Minibinder changes against 2,4-dihydroxyhept-2-ene-1,7-dioic acid aldolase

The binder covered a mostly helical surface of 2,4-dihydroxyhept-2-ene-1,7-dioic acid aldolase from Pseudomonadales, where lysines, arginines and histidines lay alongside a few nonpolar side chains. All structures and binding outcomes here were computed, not measured.

Target sequence: MRPRRKPVQPRARRCASKEASLKASPEHGSEFLTLAANTTVVTENPSRLINRLCKHWGHKFPVRHDEREGEIQLGIGHCRLAVVEAGLEVSVAGESAEQLQQLQQVVADHLKRMASDEILDFSWRP

Starting minibinder, 65 residues: QDEDDLEVVILDMVDYFARQLGVRSAAGKRRIRRAVVRLLRRLLPLPPGEMARYVRENFPFYFEL

Structure prediction before any mutation:
Amino acid sequence: MRPRRKPVQPRARRCASKEASLKASPEHGSEFLTLAANTTVVTENPSRLINRLCKHWGHKFPVRHDEREGEIQLGIGHCRLAVVEAGLEVSVAGESAEQLQQLQQVVADHLKRMASDEILDFSWRP
Amino acid sequence: QDEDDLEVVILDMVDYFARQLGVRSAAGKRRIRRAVVRLLRRLLPLPPGEMARYVRENFPFYFEL
């Protein structure tokens, strides 16, 4: 499995003395920007959802979790889960708008599967 | 927990068979779940954690994305 490239924004530098404003590095599209989306999911058992999702994906992807938090390095980006007052906070991040949309869909679909009969609503926001 | 491990296995198996059979309704998935549970009890009378591990190791195709 080949990991997605995780760009670190390189520092534009050097000969920027007089041309600093001109050398304000143009951003290289999605390779150097992380696009993110978040949702707060009302649920009766956020810890159970973290555990189930992380156990499902843990045999395929790098995963870290405990009762309050989960992190999953999916091939198309990153997913973080956290217990919050209202239930479960879900954060996804990807390199492109297309990858971000895929992350939103895949994560929501899997959480719905793990929720059994509980109905989950997702309202993604930047 | 061992019961959550088995529950994830069952949920993944139910999703797999629902897709293969074109079942989308909640009632249909509940029927599939009952069949999956009955099958596991007959063929793999193991404690929940051991049952989950056995299914993952021997039938990985249920756990594709």

At the start, the binder's first helix lay against target N51, R52, K55, H56, R113 and M114, while its third helix and tail reached target H59 and K60. Each mutant was made from, and compared with, the best design so far, called the template.

1. L11G with L65G gave a large predicted loss. Binder L11, in helix 1, had packed against target M114, and the terminal L65 had grazed target W57, K60, H110 and R113. The mutant could not be placed reliably. Glycine removes nonpolar surface and loosens helices, and either effect may have contributed.

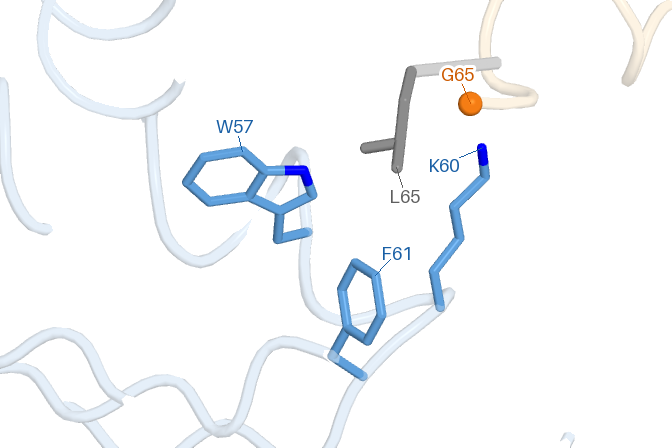
L65G laid onto the template's pose, with the old side chain in gray, the new residue in orange and target W57, K60 and F61 in blue. Only one of the repeated predictions is pictured each time, with dashes for its possible hydrogen bonds; the discussion ignores those that don't recur across predictions.

2. With E7D and R56I, the modelled interface deteriorated. Binder D7, in helix 1, formed a salt bridge with target R52, where E7 had only packed. In helix 3, isoleucine lost the arginine's hydrogen bond and packing with target H59. Binder D4 also let go of target N51, as did binder V8 and L11 of target M114, apparently outweighing the new salt bridge.

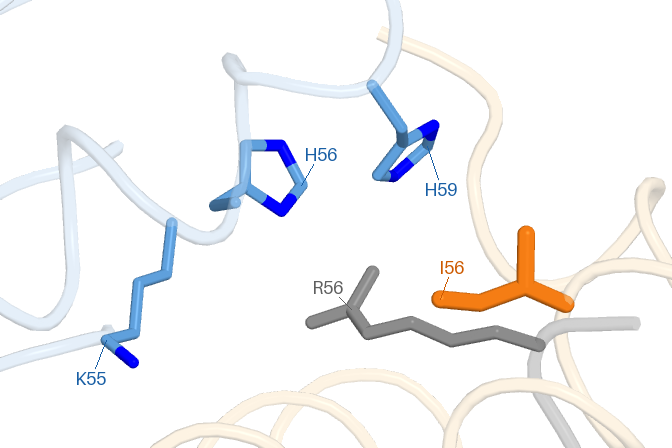
R56I beside target K55, H56 and H59.

3. K29R with L65Q was predicted to bind more weakly. Binder K29, in helix 2, had made no lasting target contact, and L65 only marginal ones, so the contacts offered little explanation for the mutant's uncertain placement. Polar glutamine may have been a poor neighbour for target W57.

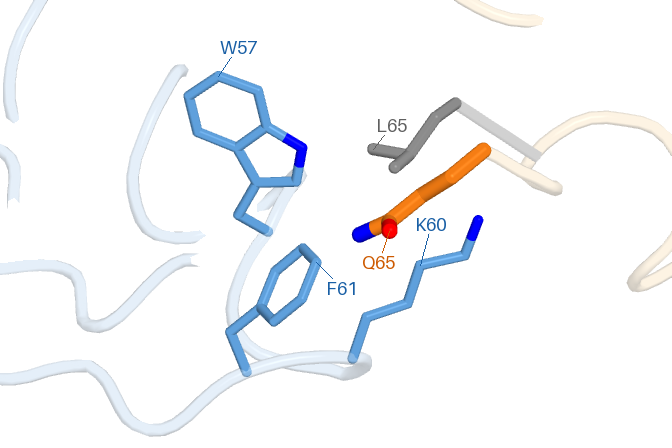
L65Q overlaid on the template's pose, near target W57, K60 and F61.

4. The predicted effect of D12S with L65Q was strongly negative. Binder D12, in helix 1, had hydrogen-bonded to target H56 and formed a salt bridge with target R113, which neutral serine cannot make. No dependable pose emerged. The loss exceeded that of mutant 3, which shared L65Q, hinting that serine added a cost.

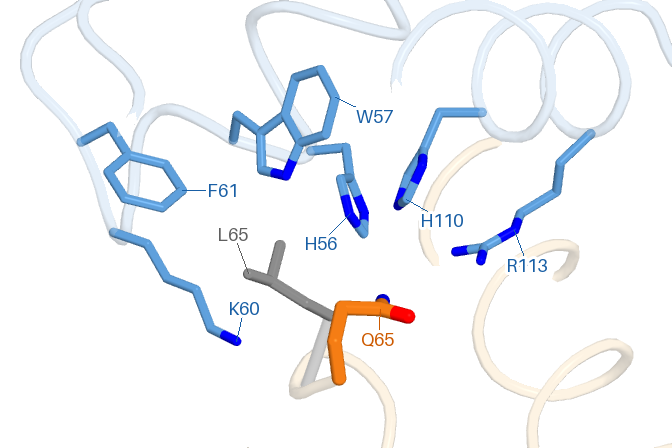
L65Q on the template's pose, among target H56, W57, K60, F61, H110 and R113.

5. L11Y with L65V was predicted to be highly deleterious. The binder's position became uncertain, leaving no new contacts to interpret. Tyrosine may have been too bulky where binder L11 had met target M114, or valine too short at the tail, but the pairing did not separate these possibilities.

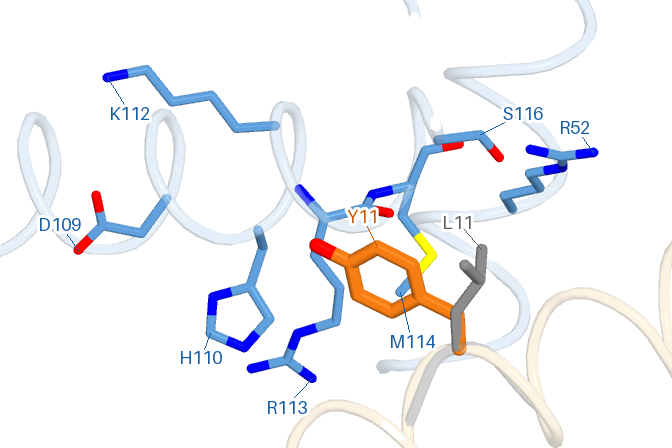
L11Y superimposed on the template's pose, near target R52, R113, M114 and S116.

6. With D5E and L65I, the modelled interface improved, and this mutant became the template. The pose shifted. Binder E5, in helix 1, kept the packing against target K55 but exchanged that salt bridge for a hydrogen bond to target H59. Binder I65 packed against target W57, F61 and H110, a region leucine had only brushed. Glutamate's longer reach and isoleucine's fit against aromatic rings were both plausible contributors.

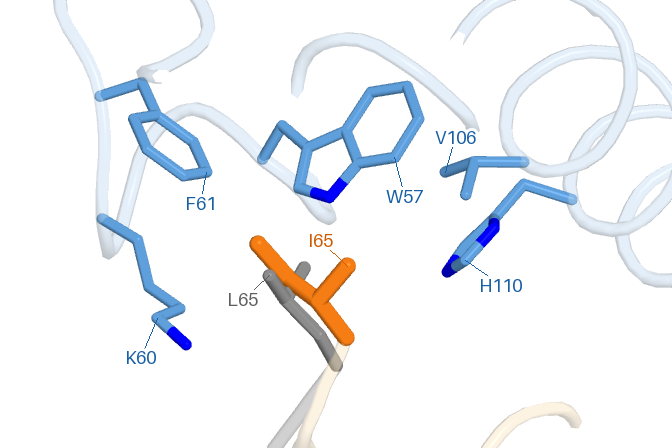
L65I with target W57, K60, F61, V106 and H110.

7. L11D with R56N was predicted to bind far more weakly. Binder L11 had rested against target R52 and M114, and binder R56 had held target H59. No convincing arrangement was found for the mutant. Aspartate probably put charge where nonpolar packing was preferred, while asparagine lacked arginine's reach.

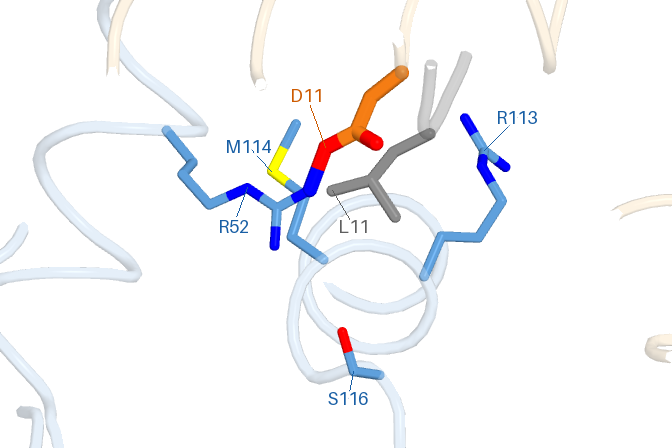
L11D beside target R52, R113, M114 and S116.

8. L11R and I65L brought a large predicted loss. They replaced the binder residues packed against target R52 and M114 and against target W57, F61 and H110, and the pose became unreliable. Because the starting design had tolerated leucine at the tail, the likelier cause was the new positive charge near target R52 and R113.

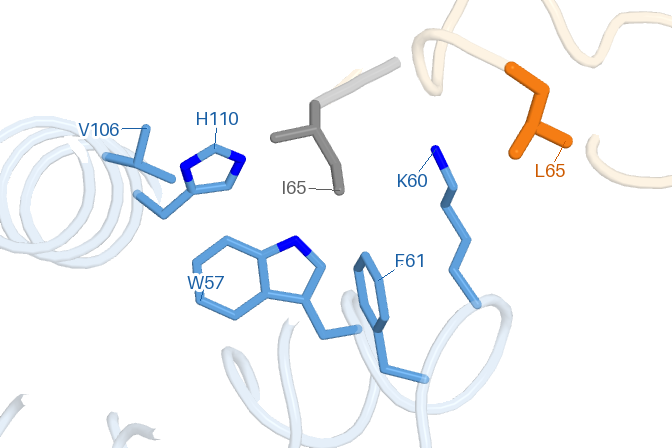
I65L laid onto the template's pose, with target W57, F61, V106 and H110.

9. P45G with E64S had a strongly negative predicted effect. Binder P45, in a loop, had no stable target contact, and binder E64, in the tail, had only skimmed target K60. These contacts did not explain why the mutant lacked a clear pose, though trading rigid proline for glycine might have loosened the fold.

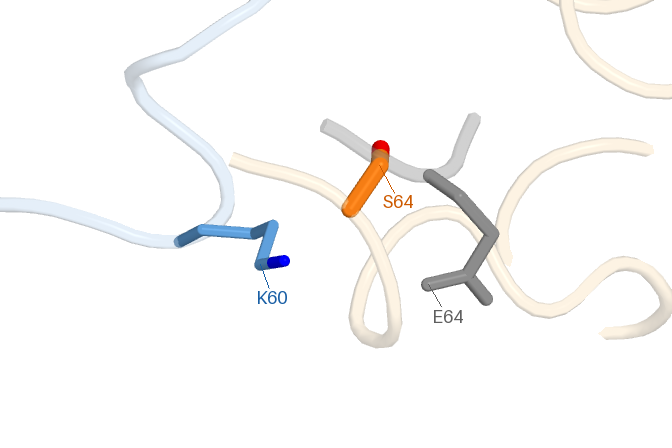
E64S next to target K60.

10. Q1Y with E5Y was predicted to be deleterious. In a shifted pose, binder Y1 packed against target S47, R48 and N51 and made backbone hydrogen bonds to target N51 and K55, whereas Q1 had scarcely reached K55. Binder Y5 stayed against target K55 but lost the bond to target H59. The salt bridge with target R52 passed from binder E7 to D4, and binder Y62 gained a backbone hydrogen bond to target K60. The added contacts apparently did not repay those lost.

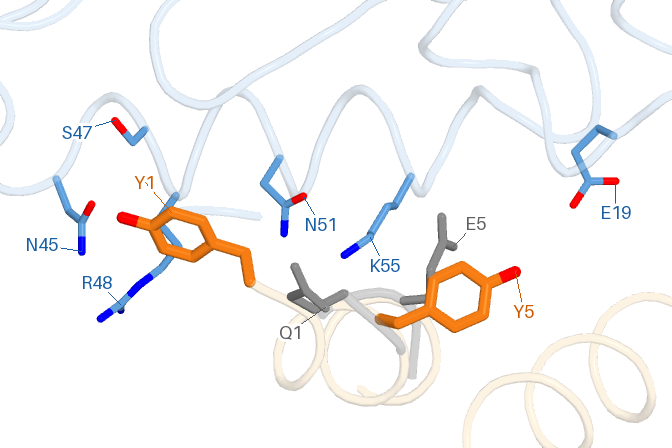
Q1Y and E5Y, with the template laid onto the new pose, near target S47, R48, N51 and K55.

11. With E7Y and V8Q, the modelled interface deteriorated sharply. Binder E7 had paired its charge with target R52, and V8, its neighbour in helix 1, had nestled among target R52, H56 and M114. The mutant had no trustworthy pose, perhaps because it both removed a complementary charge and made a nonpolar contact polar.

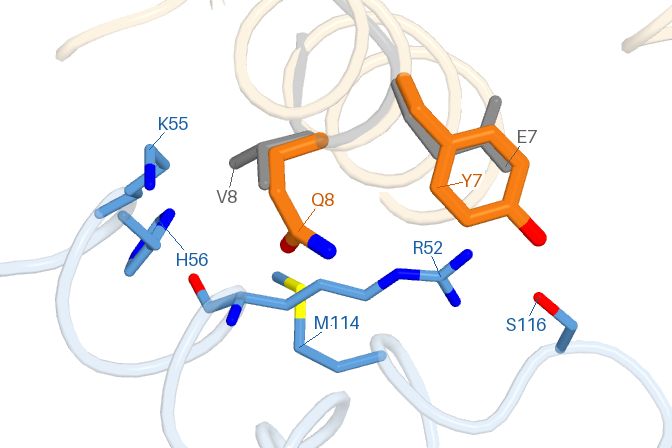
V8Q and E7Y on the template's pose, facing target R52, K55, H56 and M114.

12. D12T with L43Y gave a large predicted gain, and both changes were carried forward. Binder T12 packed against target R113, giving up aspartate's salt bridge to it and hydrogen bond to target H56. The pose shifted, binder L11 reached target S116, and binder R19 no longer sat close to the like charge of target R113. Binder position 43, in helix 2, had no steady target contact before or after. Threonine may have let helix 1 seat better, although an indirect effect of the tyrosine remained possible.

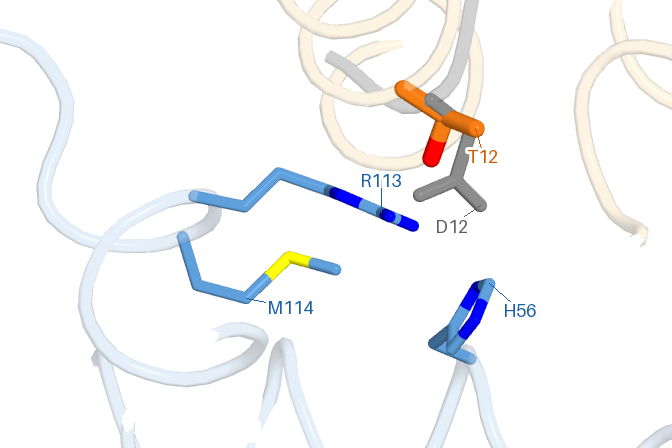
D12T with target H56, R113 and M114.

13. L39I with Y62A was predicted to bind more tightly and became the template. Neither binder position, in helix 2 and the tail respectively, held the target before or after. However, binder E64 gained a backbone hydrogen bond to target K60, and binder I65 gained one to target H56 and packed against target H110. The benefit therefore seemed indirect, possibly through a resettled tail.

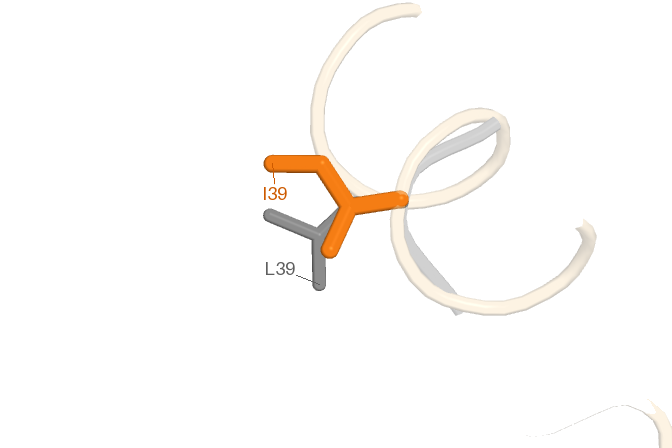
L39I, with no target residue near enough to be drawn.

14. D15Y with R56H was predicted to be strongly deleterious. Binder D15, in helix 1, had packed and formed a salt bridge with target R113, and binder R56 had bonded to target H59. The mutant's placement was unresolved. Tyrosine could not supply the negative charge, and histidine was perhaps too short to replace arginine.

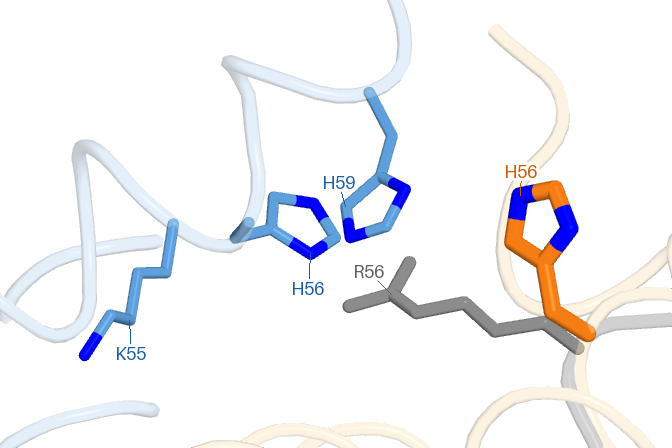
Binder change R56H overlaid on the template's pose, beside target K55, H56 and H59.

15. For E64R with I65Q, the predicted loss was large. These binder residues had made backbone hydrogen bonds to target K60, H56 and H110, with I65 also packed against H110. No credible pose remained. Arginine may have been repelled by target K60, and glutamine at the terminus again accompanied a loss, as in mutants 3 and 4.

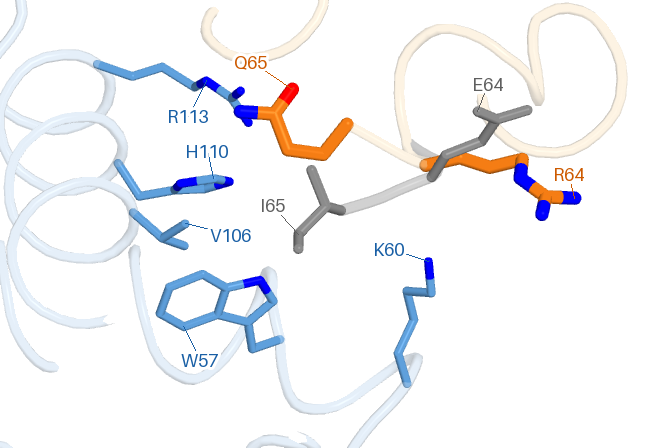
I65Q and E64R on the template's pose, near target W57, K60, H110 and R113.

16. V8A with R56S was predicted to bind much more weakly. Both changes shortened binder side chains that had touched the target, the valine at R52, H56 and M114 and the arginine at H59. The mutant could not be positioned with confidence, plausibly because the smaller residues left gaps.

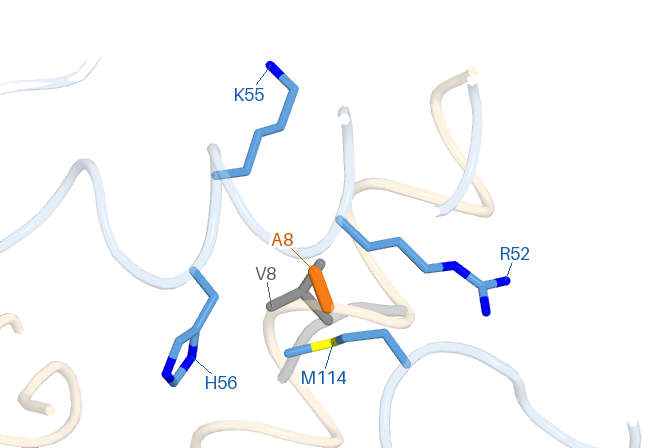
V8A laid onto the template's pose, among target R52, K55, H56 and M114.

17. With E5G and V8M, the modelled interface deteriorated greatly. Glycine removed the binder side chain that had met target K55 and H59, and may have destabilized helix 1. Methionine may have overfilled valine's place among target R52, H56 and M114. No reliable pose was available to check either idea.

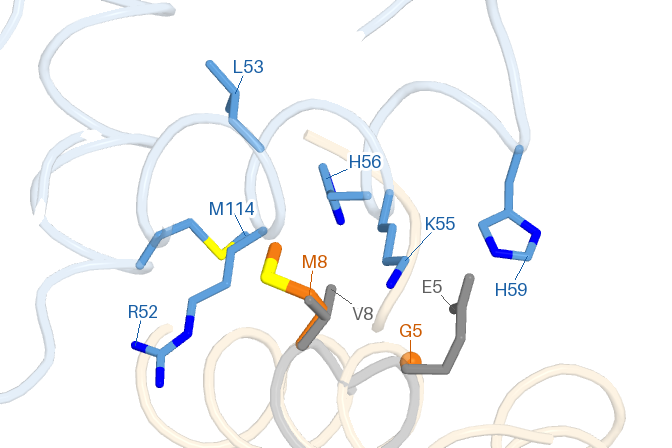
V8M and E5G superimposed on the template's pose, with target R52, K55, H56, H59 and M114.

The best design was mutant 13, which carried D5E, D12T, L39I, L43Y, Y62A and L65I. Its interface was modelled with confidence, and it was predicted to bind far more tightly than the starting design.

Final sequence: QDEDELEVVILTMVDYFARQLGVRSAAGKRRIRRAVVRILRRYLPLPPGEMARYVRENFPFAFEI

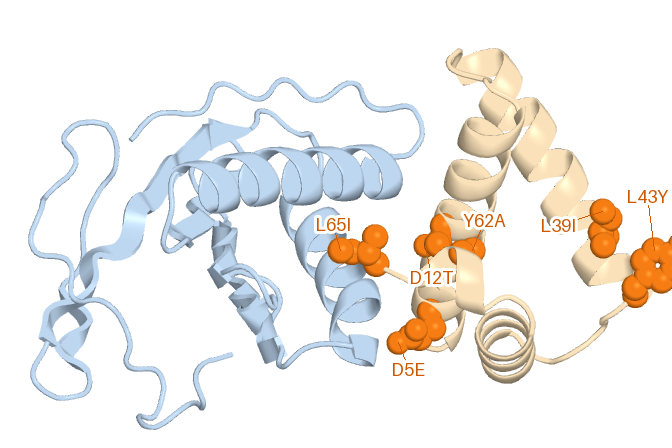
The final complex, with the target in pale blue, the binder in pale orange and side chains that differ from the start as orange spheres.

Since changes came in pairs, each position's preference was an inference. The predictions favored a first helix with compact nonpolar residues, V8 and L11, against target R52 and M114, and with T12 against target R113. Around them, acidic side chains matched the basic surface: binder D4 and E5 at target K55, E7 at target R52 and D15 at target R113. Binder R56 reached target H59, and binder R30, never varied, paired with target D117. At the tail, the predictions favored isoleucine at position 65, against target H110, supported by backbone hydrogen bonds. The changes to avoid were those that consistently accompanied predicted losses: replacing binder V8, L11 or R56, or putting a smaller or polar residue at binder position 65.